# An antibody Fv against a PadR regulator domain

The starting design was an antibody Fv set against the N-terminal domain-containing protein of a PadR transcription regulator from Bacillota. Every structure here was computed, and every effect on binding is a prediction rather than a measurement.

Target: MDNLQKQFKKGVLDLLVLDLLNHGDAYGYEIISQLDKASDGYYLMKEGSLYPVLYRLEDKNLIQNYRQASEADRAVPRKYYKITEDGIQQLALMKAEWQQFYQITNHVLKG

Starting design: VH: EVKLVESGGGLVQPGGSLTLSCATSGFKLYEYDMYWVRQTPEKRLEWVAYIADDFPFKYYSDAVKGRFTISRDNAKNTLFLQMSRLKSEDTAVYYCARADTFRFTYWGQGTSVTVSS VL: DVVMTQTPLSLPVSLGDQASISCRSSQSVEAYSDIYYLHWYLQKPGQSPKLLIYKVSDRASGVPDRFSGSGSGTDFTLKISRVEAEDLGVYFCSQGGEDVEVTFGGGTKLEIK

Backbone model:
Amino acid sequence: MDNLQKQFKKGVLDLLVLDLLNHGDAYGYEIISQLDKASDGYYLMKEGSLYPVLYRLEDKNLIQNYRQASEADRAVPRKYYKITEDGIQQLALMKAEWQQFYQITNHVLKG
Amino acid sequence: EVKLVESGGGLVQPGGSLTLSCATSGFKLYEYDMYWVRQTPEKRLEWVAYIADDFPFKYYSDAVKGRFTISRDNAKNTLFLQMSRLKSEDTAVYYCARADTFRFTYWGQGTSVTVSS
Amino acid sequence: DVVMTQTPLSLPVSLGDQASISCRSSQSVEAYSDIYYLHWYLQKPGQSPKLLIYKVSDRASGVPDRFSGSGSGTDFTLKISRVEAEDLGVYFCSQGGEDVEVTFGGGTKLEIK
């Protein structure tokens, strides 16, 4: 069961993380928390799964990072992620592709 | 100049405990992902433990999960590996490594751990 | 789990020879459309490993252009166009990308015959 869910989620996590950052900059724990909350736990990510997503989105120049103090009690600036202009354009393409995939797949499954 | 120096290795009996240290300099420890990687007597390289750069997310290989704990002290620029319930299979040279996207750009010289009766 | 297999285990050469080292994964290690976190390290005698090539083909700082990497899918190759004495040692490939886990190949010893 976990492996089947993992297979389905793998193709979608990049889209979800990119869309989340399109709504505002966030740091890693915040991304995990927001996906968990928005999906009622369905997209709960382990930390070891999130950073590979962030790294490949950065390698494609779809997001970038910067450091900024976010809490008064934190001595170390947090690492925030921000979607780029290329990321916004890619997100629009990914959403369109997802809609086509969803419609076609459901059509085939219904018969 | 980036420098990593491991220490704390030695000979220990099975079931024993040991804490390794990695003194770092030339960079801010909290800005980089850090790993412990070990090299067995057969010269195979195996990742052991991971700690994330900006939030202390920690991850462990299955071989050490539940027995080892990675941690760091950013004020002292020191990374740690606490090892417990040591087994003969844990015998290795232990390296700390600074990581950039799953590649280990800087390695220490290693510290030797031998688990033997 | 991904298994990384290197061949040959030992590669005796004469100085000035070309050398070729293979790294195969048990399954595709493509992380994202043509991105592979596949890296090569050289461990010289008595030293710790040192990064040589990253993301299949990019040379680390200070690495001479006689080193080149290539490959995709499950098959990756490191080539040395003219072996020099400083190139001797054990070469390791590694992969990552699904989790923060990193898996190494078993190593290839480059030595003078």

Residues are numbered sequentially along each chain, without an antibody numbering scheme.

The Fv straddled the target helix carrying Y51, Y55 and D59. Heavy-chain CDR-H3 lay on the target's Y55, while CDR-H1 and CDR-H2 reached its strand residues R67 and K79. The light chain met the target's D59 and K60 on one side, and K10 and G48 on the other. This design was the first baseline, and edits were carried forward only when a trial outranked the baseline.

## The CDR-H1 and CDR-H2 edge

In trial 1, heavy-chain F55L was predicted to be harmless, ranking about level with the baseline, and was not kept. Leucine rested against the target's Y29 as phenylalanine had, suggesting that this contact did not need an aromatic ring.

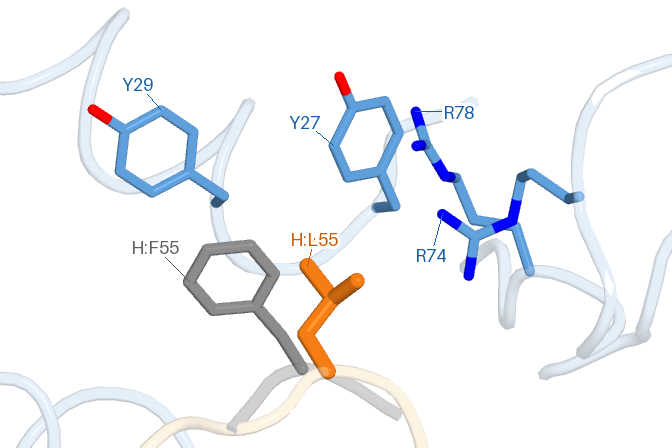
Heavy-chain F55L near target Y27, Y29, R74 and R78, with the old side chain gray, the new one orange and target residues blue. Dashes in these pictures mark polar contacts in a single prediction; the discussion ignores those that don't recur across predictions.

Trial 2, heavy-chain D33E + D54N with light-chain I35L, ranked lower. Heavy-chain D33 had hydrogen-bonded to the target's Y55, heavy-chain D54 to its Y51 and K79 backbone, and light-chain I35 had leaned on its K60. The variant could not be placed reliably, so these seemingly mild edits could not be judged separately.

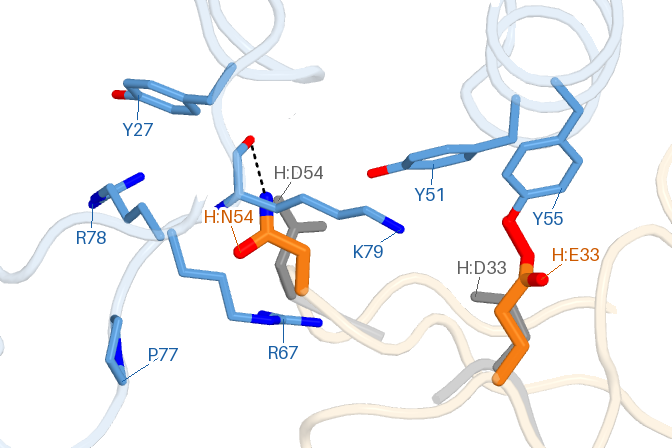
Heavy-chain D54N and D33E with target Y51, Y55, R67 and K79.

Heavy-chain D54L alone, in trial 3, was predicted to bind far more weakly, and gave no dependable model of the complex. Leucine cannot make aspartate's side-chain hydrogen bonds, and it probably suited the polar patch around the target's Y51 and K79 poorly.

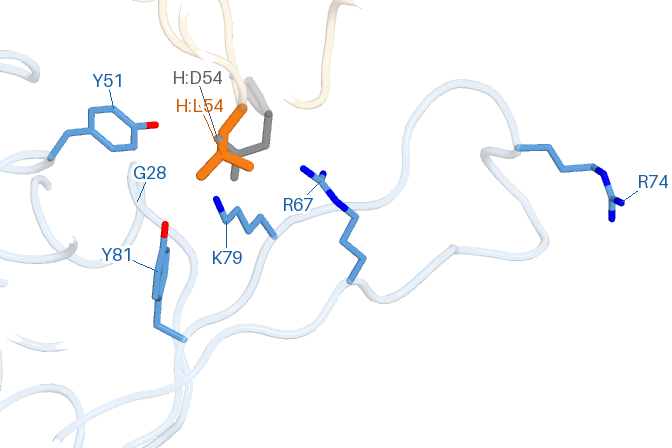
Heavy-chain D54L with target Y51, R67, R74 and K79.

Trial 4 made heavy-chain E31D and left the ranking essentially unchanged. Glutamate had lain against the target's R67, with a backbone hydrogen bond. The shorter aspartate formed a salt bridge to R67, but heavy-chain D53 lost its own, so the design seems merely to have traded partners. The baseline stayed.

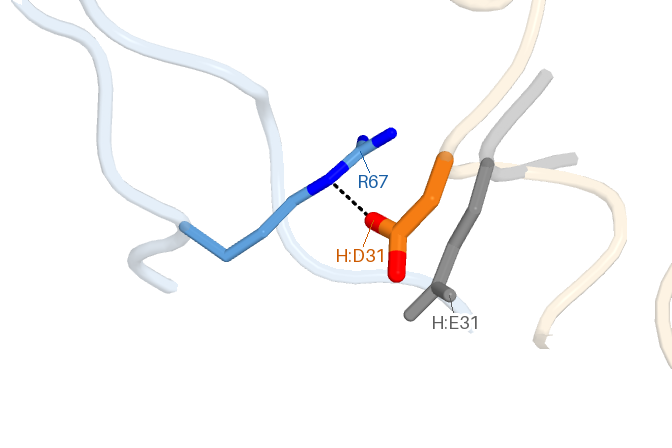
Heavy-chain E31D beside target R67.

## Around the target's Y55 and D59

Heavy-chain F102Y + light-chain Y37R, trial 5, brought a large predicted loss. The phenylalanine had covered the target's P52 and Y55, and the tyrosine had hydrogen-bonded to its D59. Arginine might look a natural partner for that acid, but no convincing arrangement emerged, and either edit could have been responsible.

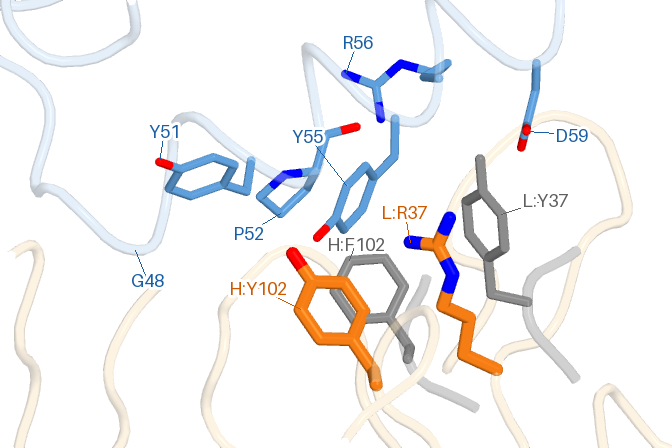
Heavy-chain F102Y and light-chain Y37R with target P52, Y55, R56 and D59.

Trial 6, heavy-chain Y50M + D53E, was predicted to be harmful. Heavy-chain Y50 had only grazed the target's Y51 and Y55, whereas heavy-chain D53 had formed salt bridges with its R67 and K79. Glutamate keeps the charge but reaches farther, which may have mattered, although the uncertain placement left the cause open.

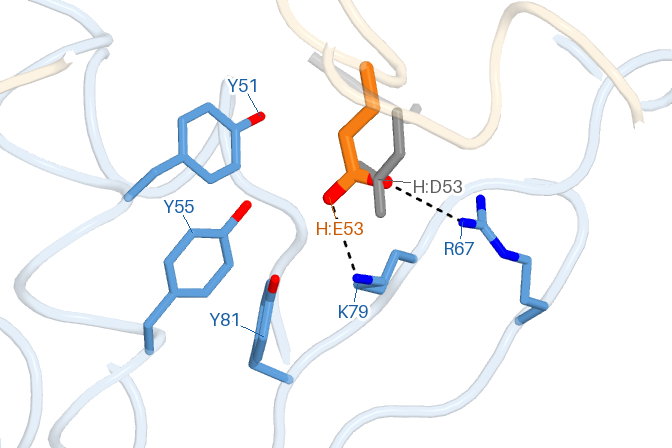
Heavy-chain D53E with target Y51, R67 and K79.

With heavy-chain T101K, trial 7 ranked higher and became the baseline. Threonine had simply rested on the target's Y55. Lysine kept that contact and reached the target's E58 and D59, forming salt bridges with both. A long, positive side chain apparently suited an aromatic surface that ends in an acidic patch. Light-chain Y37 also gained a hydrogen bond to the target's Y55 backbone, while heavy-chain D54 lost its bond to the K79 backbone.

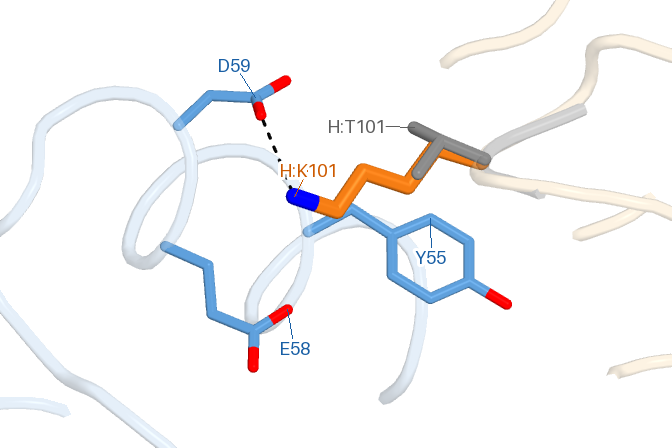
Heavy-chain T101K with target Y55, E58 and D59.

Trial 8 combined heavy-chain E31Q with light-chain Y37M + E98V and ranked far lower, with no trustworthy pose. Heavy-chain E31 had by then only brushed the target's R67. Light-chain Y37, however, had hydrogen-bonded to the target's D59 and the backbone of Y55 and R56, and light-chain E98 had paired with its K10. Methionine and valine cannot supply those polar interactions, a plausible reason for the drop.

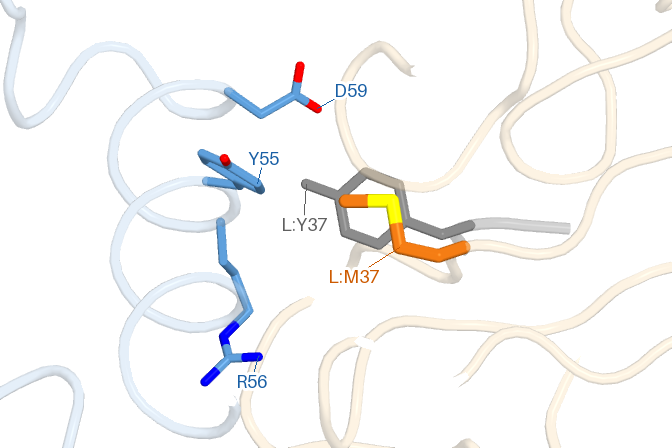
Light-chain Y37M with target Y55, R56 and D59.

## The light-chain loops and the heavy-chain rim

Light-chain S33G + V100F, trial 9, was predicted to bind more tightly, and both edits entered the baseline. Light-chain position 33 hardly met the target's K60 before or after. Valine had sat on the target's G48 with a backbone hydrogen bond, whereas phenylalanine spread across E47, G48 and Y51 without that bond. Glycine leaves room for a ring to lie close, so the broader coverage is the likelier explanation, though it was not isolated. Heavy-chain Y59 also gained a hydrogen bond to the target's E47, and heavy-chain D54 recovered its bond to the K79 backbone.

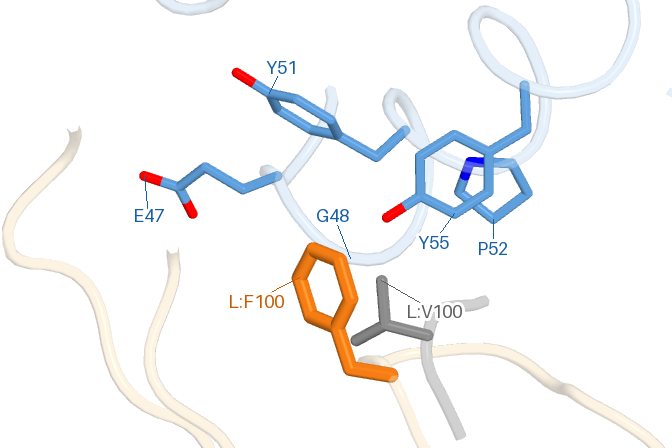
Light-chain V100F with target E47, G48, Y51 and P52.

Trial 10, heavy-chain Y30H + D33E with light-chain Y32F, was a predicted gain, and all three edits were carried forward. Heavy-chain E33 kept the hydrogen bond to the target's Y55 and added packing against it. Light-chain F32 gave up tyrosine's bond to the target's Q90 but stayed on D14 and M94 and lay against R56. Heavy-chain H30 left the target's V76 and only skimmed R67. No single edit could be credited, but heavy-chain D33E, also part of trial 2, was evidently tolerated in this setting.

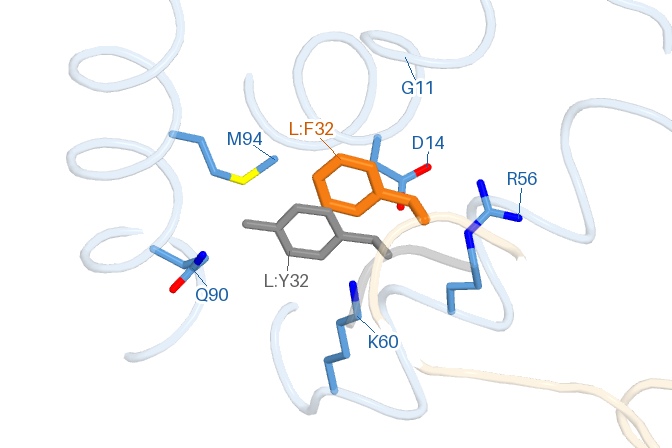
Light-chain Y32F with target D14, R56, K60, Q90 and M94.

Heavy-chain F55Y + F57L + F102Y ranked lower in trial 11. Heavy-chain position 55 remained marginal, and L57 still met the target's E47 and Y51. Heavy-chain Y102 held the target's Y55 but lost P52, perhaps because the added hydroxyl shifted the ring. Heavy-chain E31 also lost its hold on the target's R67, and heavy-chain Y59 its bond to E47.

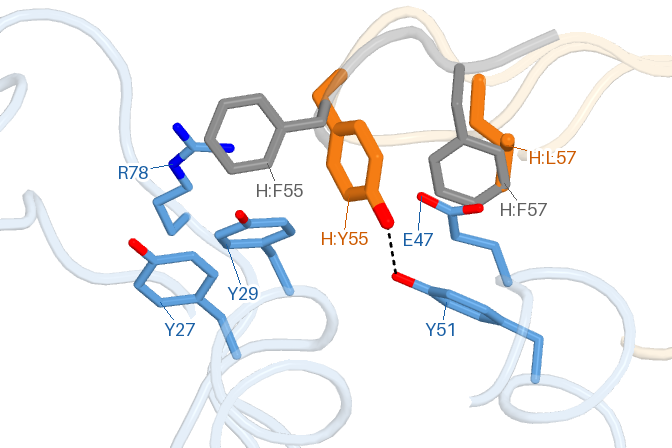
Heavy-chain F57L and F55Y with target Y29, E47, Y51 and R78.

In trial 12, heavy-chain H30Y with light-chain F32Y + F100A was predicted to bind much more weakly. The restored heavy-chain tyrosine lay on the target's P77, and the light-chain one on its D14, K60 and M94. Alanine scarcely reached the target's G48 and left E47 and Y51 uncovered. Both tyrosines had been present in the gain of trial 9, so losing the light-chain F100 ring was the most likely cause.

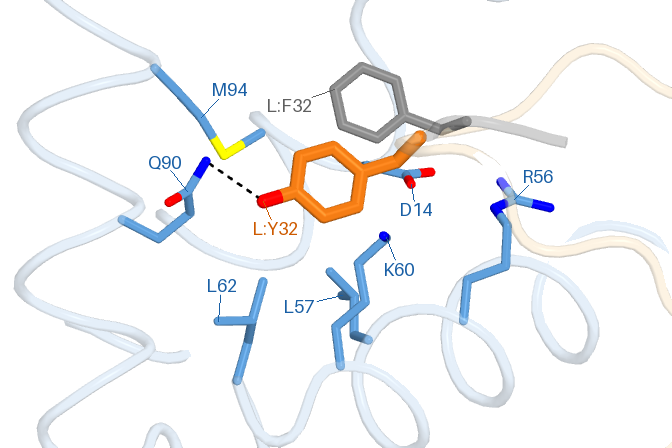
Light-chain F32Y with target D14, R56, K60 and M94.

## CDR-H2 and its neighbouring loops

Trial 13, heavy-chain F55M + Y59L + K101R, gave a large predicted loss. Methionine touched more of the target than phenylalanine had, including Y29, E47 and Y51, and arginine formed salt bridges with its E58 and D59. Leucine, though, lost the tyrosine's hydrogen bonds to the target's E47 and G48 backbone, and light-chain Y37 lost its bond to the Y55 backbone. The added contacts apparently did not make up for these losses.

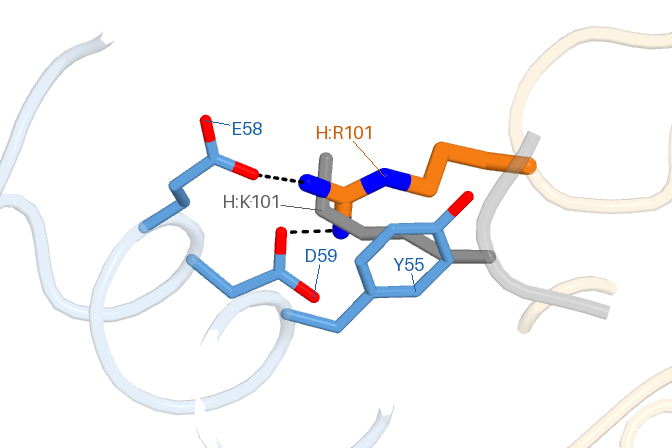
Heavy-chain K101R with target Y55, E58 and D59.

Heavy-chain D54T + F102Y, trial 14, was predicted to be harmful. Threonine stayed against the target's R78 but lost aspartate's packing and backbone bond at K79, and tyrosine again came away from the target's P52. Both edits removed contacts, so either may have contributed.

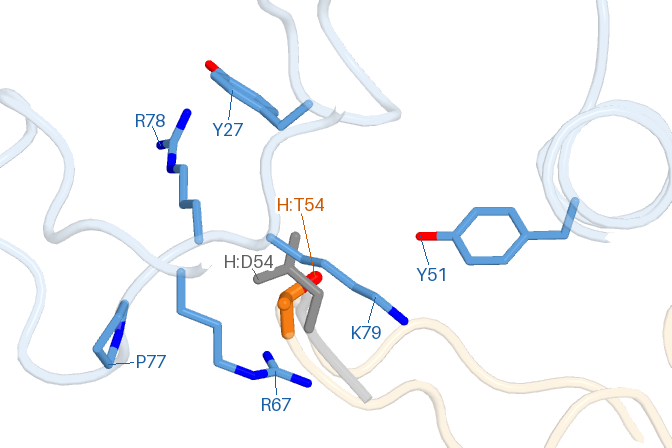
Heavy-chain D54T with target Y51, R67, R78 and K79.

Trial 15, heavy-chain D53S + F57V with light-chain E98L, ranked far lower. Serine lost the salt bridge to the target's K79 and the backbone bond to R67. Valine reached the target's E47 but no longer Y51, and leucine lost glutamate's hydrogen bond to its S49. Heavy-chain D54 and Y59 lost bonds too, suggesting a loosening across CDR-H2.

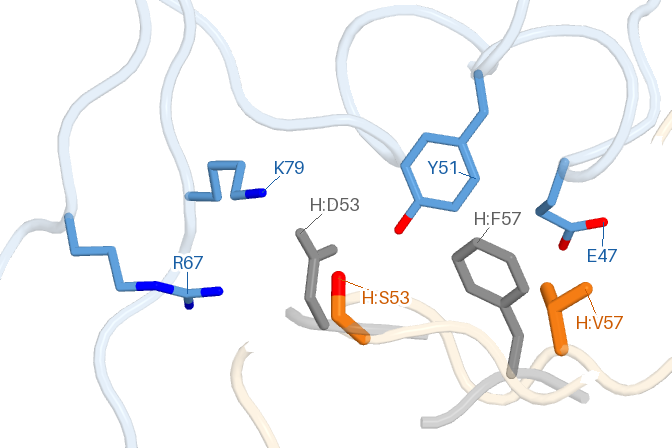
Heavy-chain D53S and F57V with target E47, Y51, R67 and K79.

## The whole interface

The best design overall came from trial 10. It carried heavy-chain Y30H + D33E + T101K and light-chain Y32F + S33G + V100F, ranked far above the start, and had a confidently predicted interface.

Final design: VH: EVKLVESGGGLVQPGGSLTLSCATSGFKLHEYEMYWVRQTPEKRLEWVAYIADDFPFKYYSDAVKGRFTISRDNAKNTLFLQMSRLKSEDTAVYYCARADKFRFTYWGQGTSVTVSS VL: DVVMTQTPLSLPVSLGDQASISCRSSQSVEAFGDIYYLHWYLQKPGQSPKLLIYKVSDRASGVPDRFSGSGSGTDFTLKISRVEAEDLGVYFCSQGGEDFEVTFGGGTKLEIK

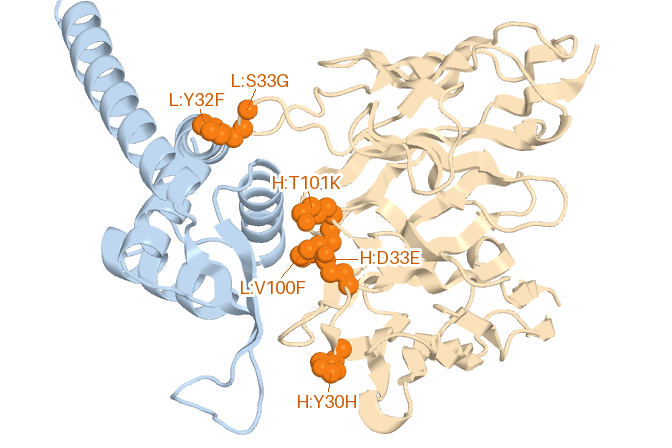
The final complex, with the target pale blue, the binder pale orange and side chains that differ from the start as orange spheres.

The predictions favored a binder that covered the target's exposed helix with rings and answered the charges around it. Lysine at heavy-chain 101, reaching across the target's Y55 to E58 and D59, was the only gain traced to a single edit. Phenylalanine was favored at light-chain 100 over the target's E47, G48 and Y51. The best design also had phenylalanines at heavy-chain 57 beside the target's Y51, heavy-chain 102 on its P52 and Y55, and light-chain 32 near its M94.

Around that core, the predictions favored aspartates at heavy-chain 53 and 54 facing the target's K79, and hydrogen-bonding tyrosines at light-chain 37 and heavy-chain 59. Glutamates at heavy-chain 33 and light-chain 98 bonded to the target's Y55 and S49.

They argued against replacing these polar anchors with hydrophobic side chains, most clearly at heavy-chain 54. Shrinking light-chain F100 or heavy-chain F57, or adding a hydroxyl to heavy-chain F102, also appeared only in lower-ranking designs, though always alongside other edits.